# A helical minibinder on the surface of YbeY

The starting design is a 77-residue minibinder that lays two helices across the sheet and neighbouring surface of YbeY, an rRNA maturation RNase from Thermanaerothrix. All structures and binding effects here are computed estimates, which only experiments could confirm.

Target sequence: MINLVISPSFESTIPQKVILKSAEAVLLHERKDVDLSIVISDNQELQRLNREFLGHDAPTDVLSFPLGEIDPDTQRLYAGDVIISWEKVVEQAQKSGHSLECELALLVIHGVLHLFGYDHATKDEKQEMWQIQGDILKNLGCDPQILPE

Starting design: MSEIERAEEMFLWRLRHALEIVNNMLREAEEIEDEEEREELEEKAARYAARPLRLYARRFRRDLREARRRQRRQQQQ

On helix 1, M10 and W13 cover a hydrophobic patch formed by the target's L49, F53, F65 and I83. R14 hydrogen-bonds to the backbone of target P66, and I21 rests on target V5 and V39. Helix 2 sets L55 and Y56 against target L67, while several of its arginines face the target's acidic E69, D71 and D73.

Each step mutates the current lead, and a variant replaces that lead only if it ranks better.

## Helix 1 and the target's helical flank

Step 1 is E9K, reversing the charge of a glutamate that just grazes target F53. The mutation is predicted to be tolerated, without a gain. The lysine lies more fully against F53, but that contact apparently adds little.

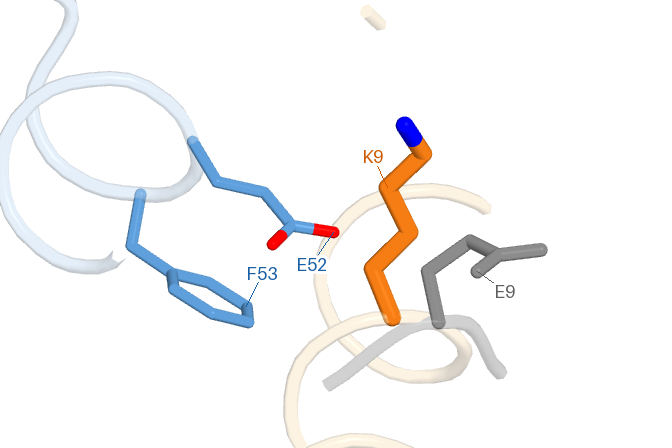
E9K beside target E52 and F53, with the old side chain in gray, the new one in orange and target residues in blue. Each close-up shows one of several predicted models, with close polar atoms joined by dashes; the text follows the consensus of the predictions, so the two can differ.

In step 2, E20R replaces a glutamate that sits near another acid, target E45. Predicted affinity is essentially unchanged. Removing a repulsion might be expected to help, but the arginine cannot be placed reliably, so there is no evidence of a new salt bridge.

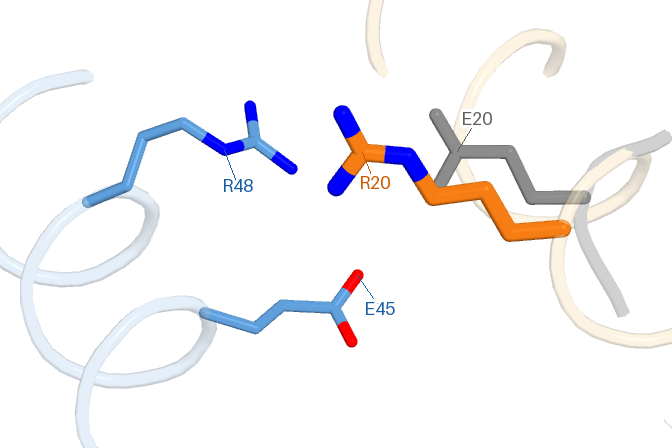
E20R, overlaid on the earlier design's pose, with target E45 and R48.

## Around the target's F65 to D73 segment

Step 3, Y56Q, exchanges a tyrosine lying against target L67 for a smaller, flexible amide. The variant underperforms in silico. The glutamine's position is uncertain, though losing the ring's cover over the leucine is a plausible cost.

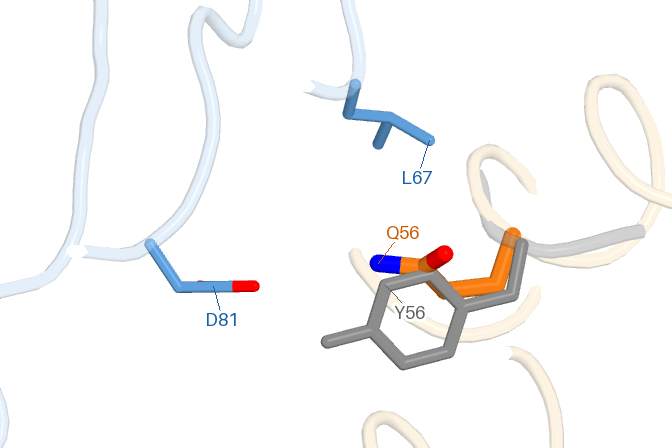
Y56Q with target L67 and D81.

Step 4 makes R62K on helix 2, where the arginine forms a salt bridge with target E69. Predicted affinity increases, and this becomes the current lead. The lysine keeps the bridge and also rests its chain against E69. Elsewhere, binder M1 meets target E52, W13 reaches target V39 and H17 hydrogen-bonds to target D81, while R58 loses its packing against E69. The benefit may therefore come partly from a reseating of the whole binder.

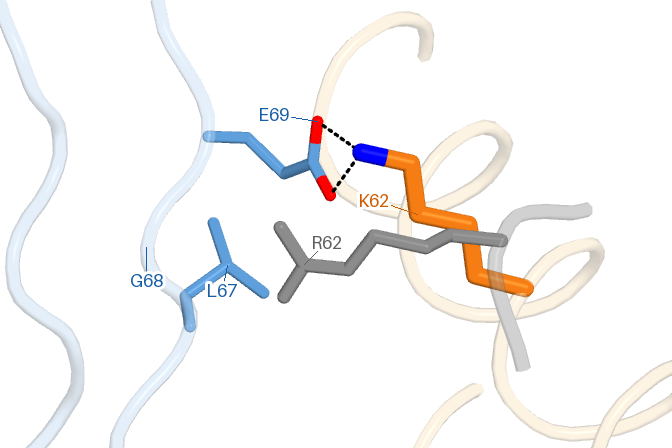
R62K with target L67, G68 and E69.

Step 5 combines M10V and R14I. In the current lead, M10 touches target F53 and F65, while R14 bonds to the backbone of target F65 and P66, leans on L67 and pairs with D81. The double mutant ranks worse. Neither new side chain has a dependable placement. Both are shorter, and isoleucine cannot make arginine's polar contacts, but the loss cannot be divided between them.

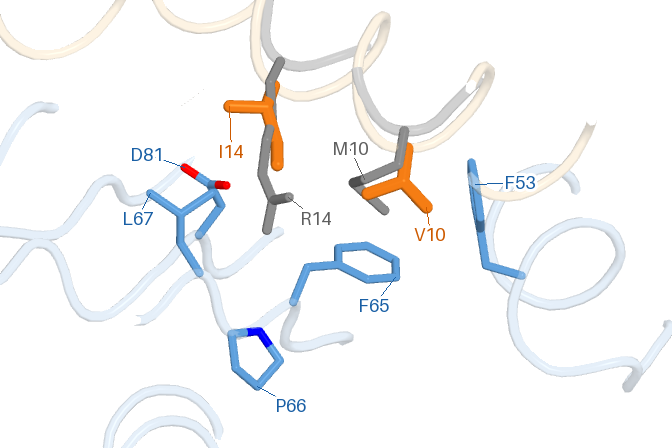
M10V and R14I, overlaid on the earlier design's pose, with target F53, F65, P66, L67 and D81.

In step 6, R54P puts proline into helix 2 in place of an arginine that pairs with target D71 and D73. The ranking holds level. Proline makes no lasting contact, and binder L55 shifts from target D71 to L67. Those salt bridges seem dispensable, perhaps because water competes well for charges on a surface loop.

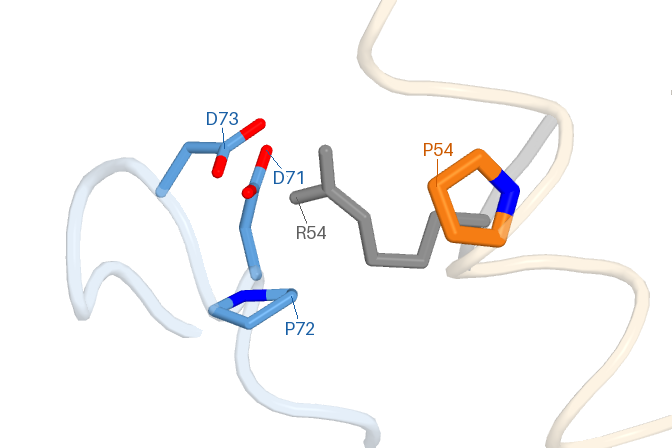
R54P beside target D71, P72 and D73.

Step 7 makes the same substitution on helix 1, R14P, at the arginine that engages target F65, P66, L67 and D81. Predicted affinity decreases sharply. The model gives no trustworthy position for the proline, which cannot supply the arginine's hydrogen bonds or charge and may also distort the helix.

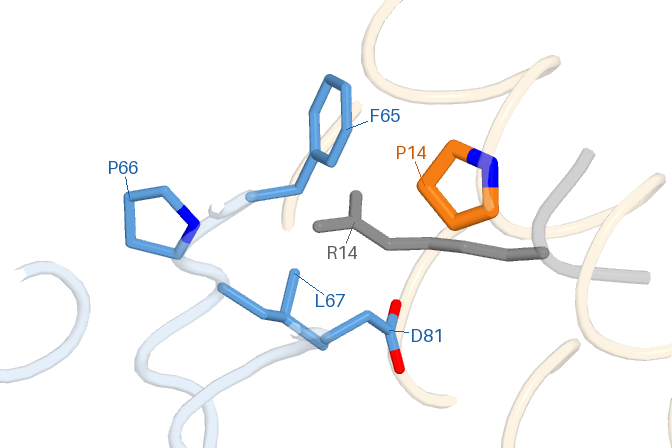
R14P with target F65, P66, L67 and D81.

## Along helix 2

Step 8, L55Y, enlarges a leucine that sits against target E69 and D71. The variant ranks alongside the current lead and is not kept. The tyrosine touches target E69, I70, D71 and Y78 and hydrogen-bonds to D35 and the R76 backbone, while binder Y56 gains bonds to target Y78 and D81. On helix 1, however, W13 loses target F65 and R14 loses its bond to target P66, so the gains and losses may cancel.

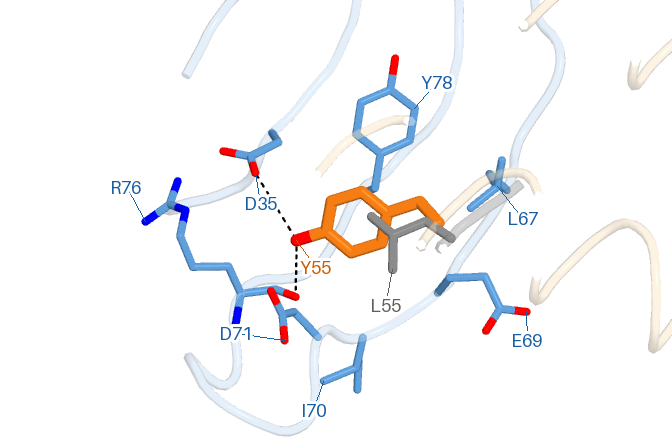
L55Y among target D35, L67, E69, I70, D71, R76 and Y78.

Step 9 is R73E, far along helix 2, where the arginine has no persistent partner on the target. The charge reversal is predicted to be tolerated. The glutamate finds no partner either, as expected for a position outside the interface.

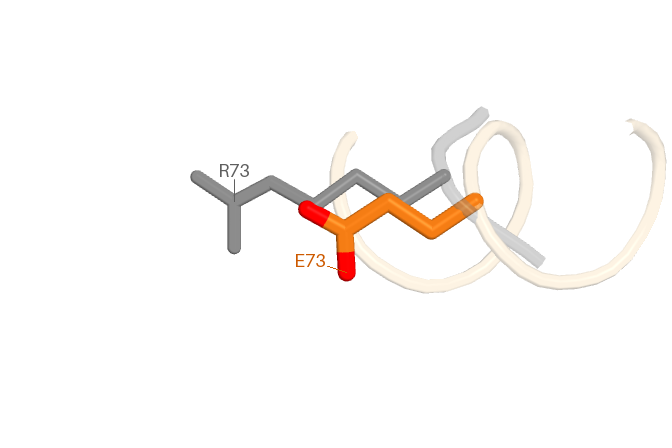
R73E, with no target residue close enough to be drawn.

Step 10 pairs E20A on helix 1 with R54K on helix 2. In the current lead, E20 rests on target V5, and R54 bridges to target D71 and D73. Predicted affinity stays about the same. The lysine preserves both bridges, the alanine only brushes V5, and binder Y56 gains a hydrogen bond to target Y78. Apparently little of consequence has been traded.

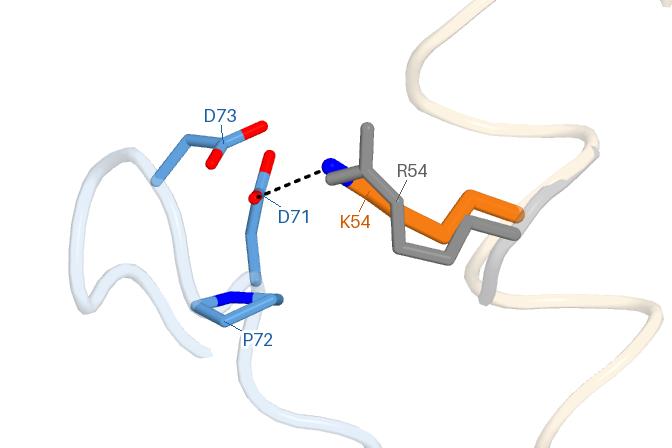
R54K with target D71, P72 and D73.

## The target's first strand and the adjoining sheet

In step 11, I21K puts a charged side chain where isoleucine contacts target N3 and V5. The variant outperforms the current lead in silico by a wide margin and takes its place. The lysine still lies against V5 and adds a hydrogen bond to the backbone of target L4. Nearby, E20 meets target P8 and N24 bonds to target E11, although helix 2 gives up salt bridges to target E69 and D71. Lysine probably suits this strand because its methylenes cover the valine while its amine reaches an available backbone carbonyl.

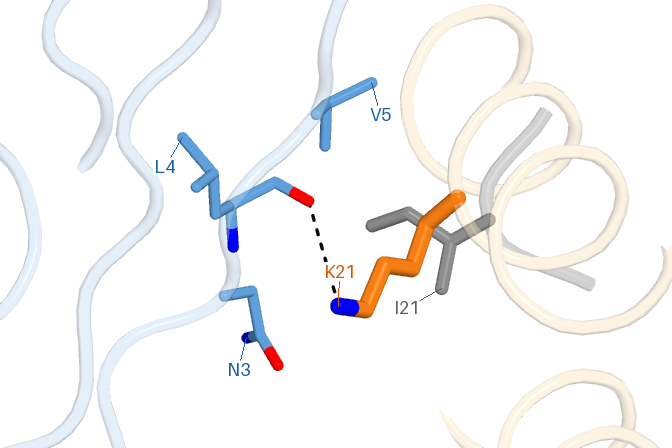
I21K against target N3, L4 and V5.

Step 12 brings M1V and R51M together. The binder's M1 touches target E52, and its R51 touches target T74. The pair is predicted to be severely damaging. The valine holds no contact, and the new methionine only skims target N3 and D71. Binder R54 regains its bridge to D71, but E20, N24 and L55 lose their contacts with target P8, E11 and E69, respectively. This suggests a broad loosening, which cannot be assigned to either mutation alone.

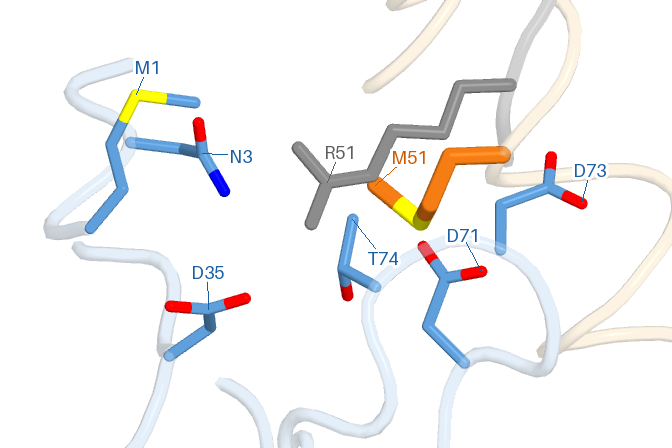
R51M with target M1, N3, D35, D71, D73 and T74.

Step 13, R14K, keeps a positive charge at the position that bonds to the target's F65 and P66 backbone, touches L67 and pairs with D81. The variant ranks far worse. Lysine retains only the salt bridge, and other contacts go too, including that of binder W13 with F65. Charge alone seems insufficient: arginine's flat guanidinium can donate hydrogen bonds across a span that a single amine cannot cover.

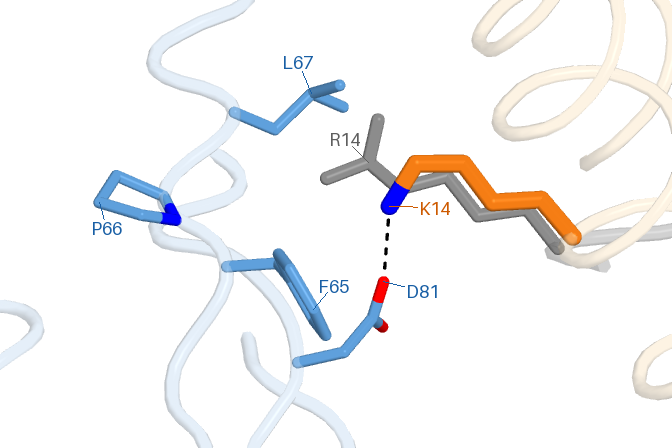
R14K beside target F65, P66, L67 and D81.

Step 14 combines N24Q and P52M. N24 hydrogen-bonds to target E11 and the I6 backbone, whereas binder P52 makes no regular contact. Together they are predicted to be advantageous, and both pass into the current lead. The glutamine keeps only the I6 bond, the methionine settles against target Y78, and binder Y56 gains hydrogen bonds to target Y78 and D81. A few outlying contacts disappear, among them the bridge from E9 to target R48. New packing and a more regular helix without proline could explain the gain, but neither mutation is tested alone.

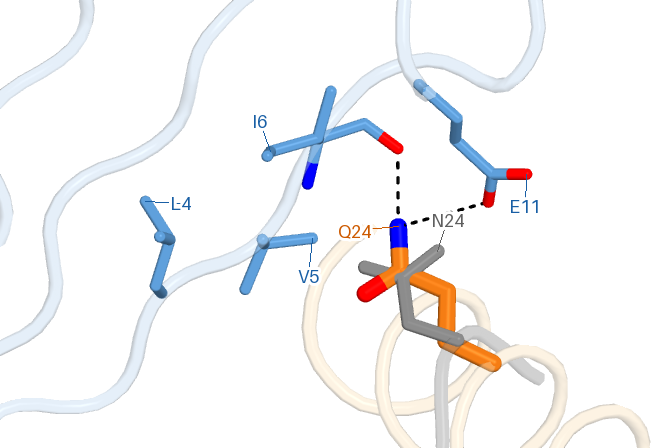
N24Q with target L4, V5, I6 and E11.

## Around the target's aromatic side chains

In step 15, L55I moves the branch point of a side chain that touches target L67, E69, D71 and Y78. There is no appreciable change in predicted affinity. Isoleucine keeps all of these but E69, so the site appears to accept some variation in shape, as it does with tyrosine.

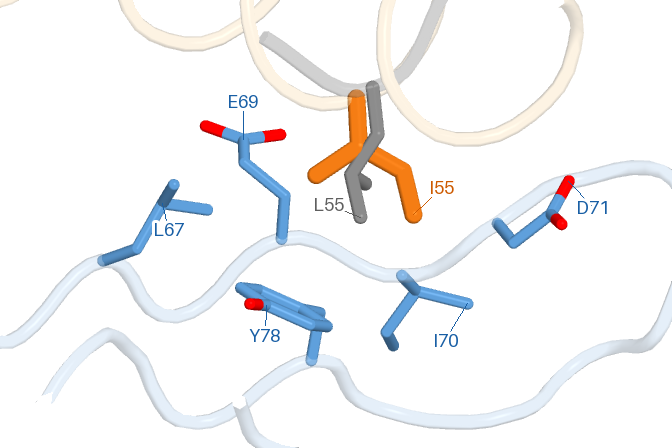
L55I among target L67, E69, I70, D71 and Y78.

Step 16 is E9H, at a glutamate that now lies against target F53 and close to the like charge of target E52. The two designs rank about equally. Histidine keeps the F53 contact, and binder R6 gains a bond to that residue's backbone. As with lysine earlier, the identity of this side chain seems to matter little.

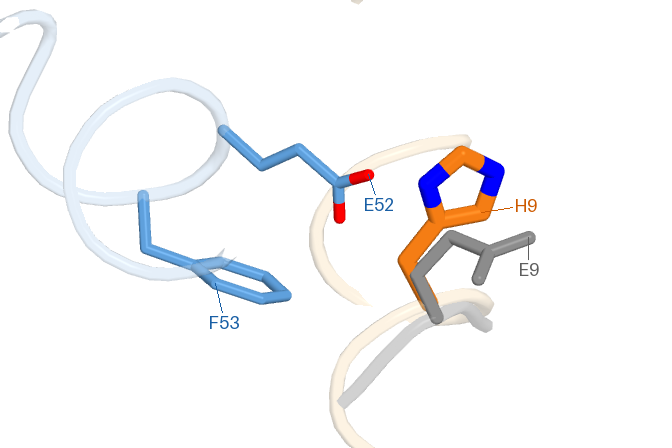
E9H beside target E52 and F53.

Step 17, R14W, places a large aromatic ring at the arginine that ties together the target's F65 and P66 backbone, L67 and D81. Predicted affinity decreases steeply. Tryptophan fits against target F65, D81 and I83, but makes neither the backbone bonds nor the salt bridge. Binder W13 also loses F65 and D81, and R59 loses its bond to the L67 backbone. Bulk appears to be a poor substitute for the polar network, and may leave D81 covered without a countercharge.

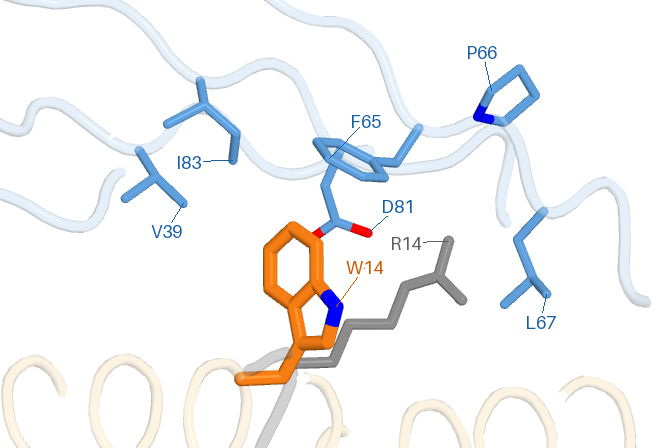
R14W with target V39, F65, P66, L67, D81 and I83.

In step 18, Y56M replaces the tyrosine that rests on target L67 and now hydrogen-bonds to target Y78 and D81. The mutation is predicted to be tolerated, but is not kept. Methionine makes neither bond and only glances off L67, and binder E20 loses target P8. The contacts do not explain why this costs so little. Given the earlier result with glutamine, albeit in a different lead, hydrophobic character may count for more here than hydrogen bonding.

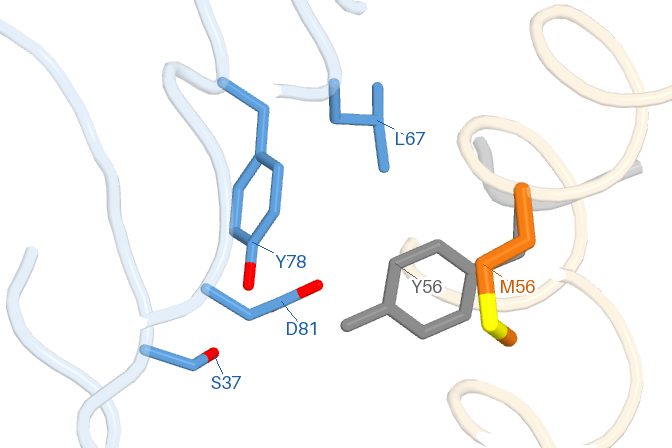
Y56M with target S37, L67, Y78 and D81.

Step 19 joins M52F and R54L, where the methionine contacts target Y78 and the arginine pairs with target D73. The variant performs on a par with the current lead in silico. Phenylalanine spans target Y78 and N3, and leucine trades the salt bridge for contact with target P72. Binder Y48 also bonds to N3, and R51 meets D73. One adequate set of contacts seems to have replaced another.

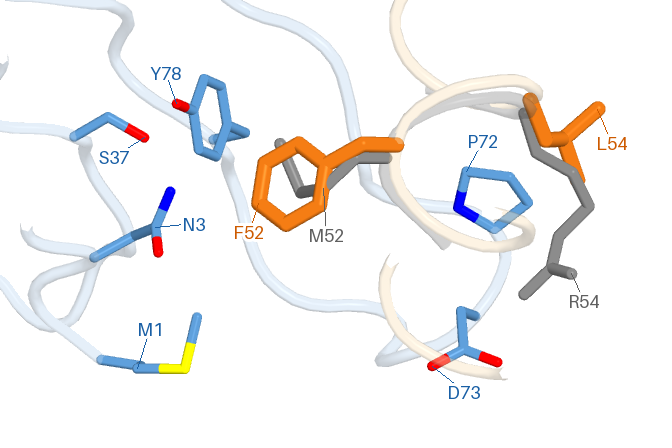
M52F and R54L with target M1, N3, S37, P72, D73 and Y78.

## The interface as a whole

The best design is the lead from step 14. It carries I21K, N24Q, P52M and R62K, and ranks far better than the starting design in silico.

Final design: MSEIERAEEMFLWRLRHALEKVNQMLREAEEIEDEEEREELEEKAARYAARMLRLYARRFRKDLREARRRQRRQQQQ

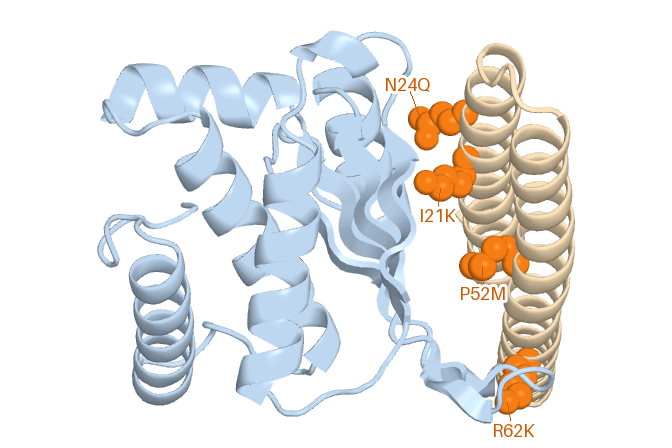
The final complex, with the target in pale blue, the binder in pale orange and side chains that differ from the start as orange spheres.

The predictions favor a binder that hydrogen-bonds to this target's backbone at two sites. Position 14 calls for arginine, which reaches the backbone of target F65 and P66 while pairing with D81. Position 21 does much better with lysine than isoleucine, probably because it bonds to target L4 while still covering V5. An amide at position 24 extends that grip to the target's I6 backbone. M10 and W13 cover the hydrophobic patch around target F53 and F65, although neither is tested alone.

On helix 2, the favored arrangement has side chains with substantial hydrophobic surface at positions 52, 55 and 56, facing target L67 and Y78, with some freedom of shape. Lysine is preferred to arginine at position 62, opposite target E69. Binder positions 9, 20, 54 and 73 accept the substitutions tried, and extra contacts do not by themselves raise predicted affinity.

Above all, the predictions argue against replacing R14, even with lysine. They also disfavor glutamine at position 56 and the combination of M1V with R51M.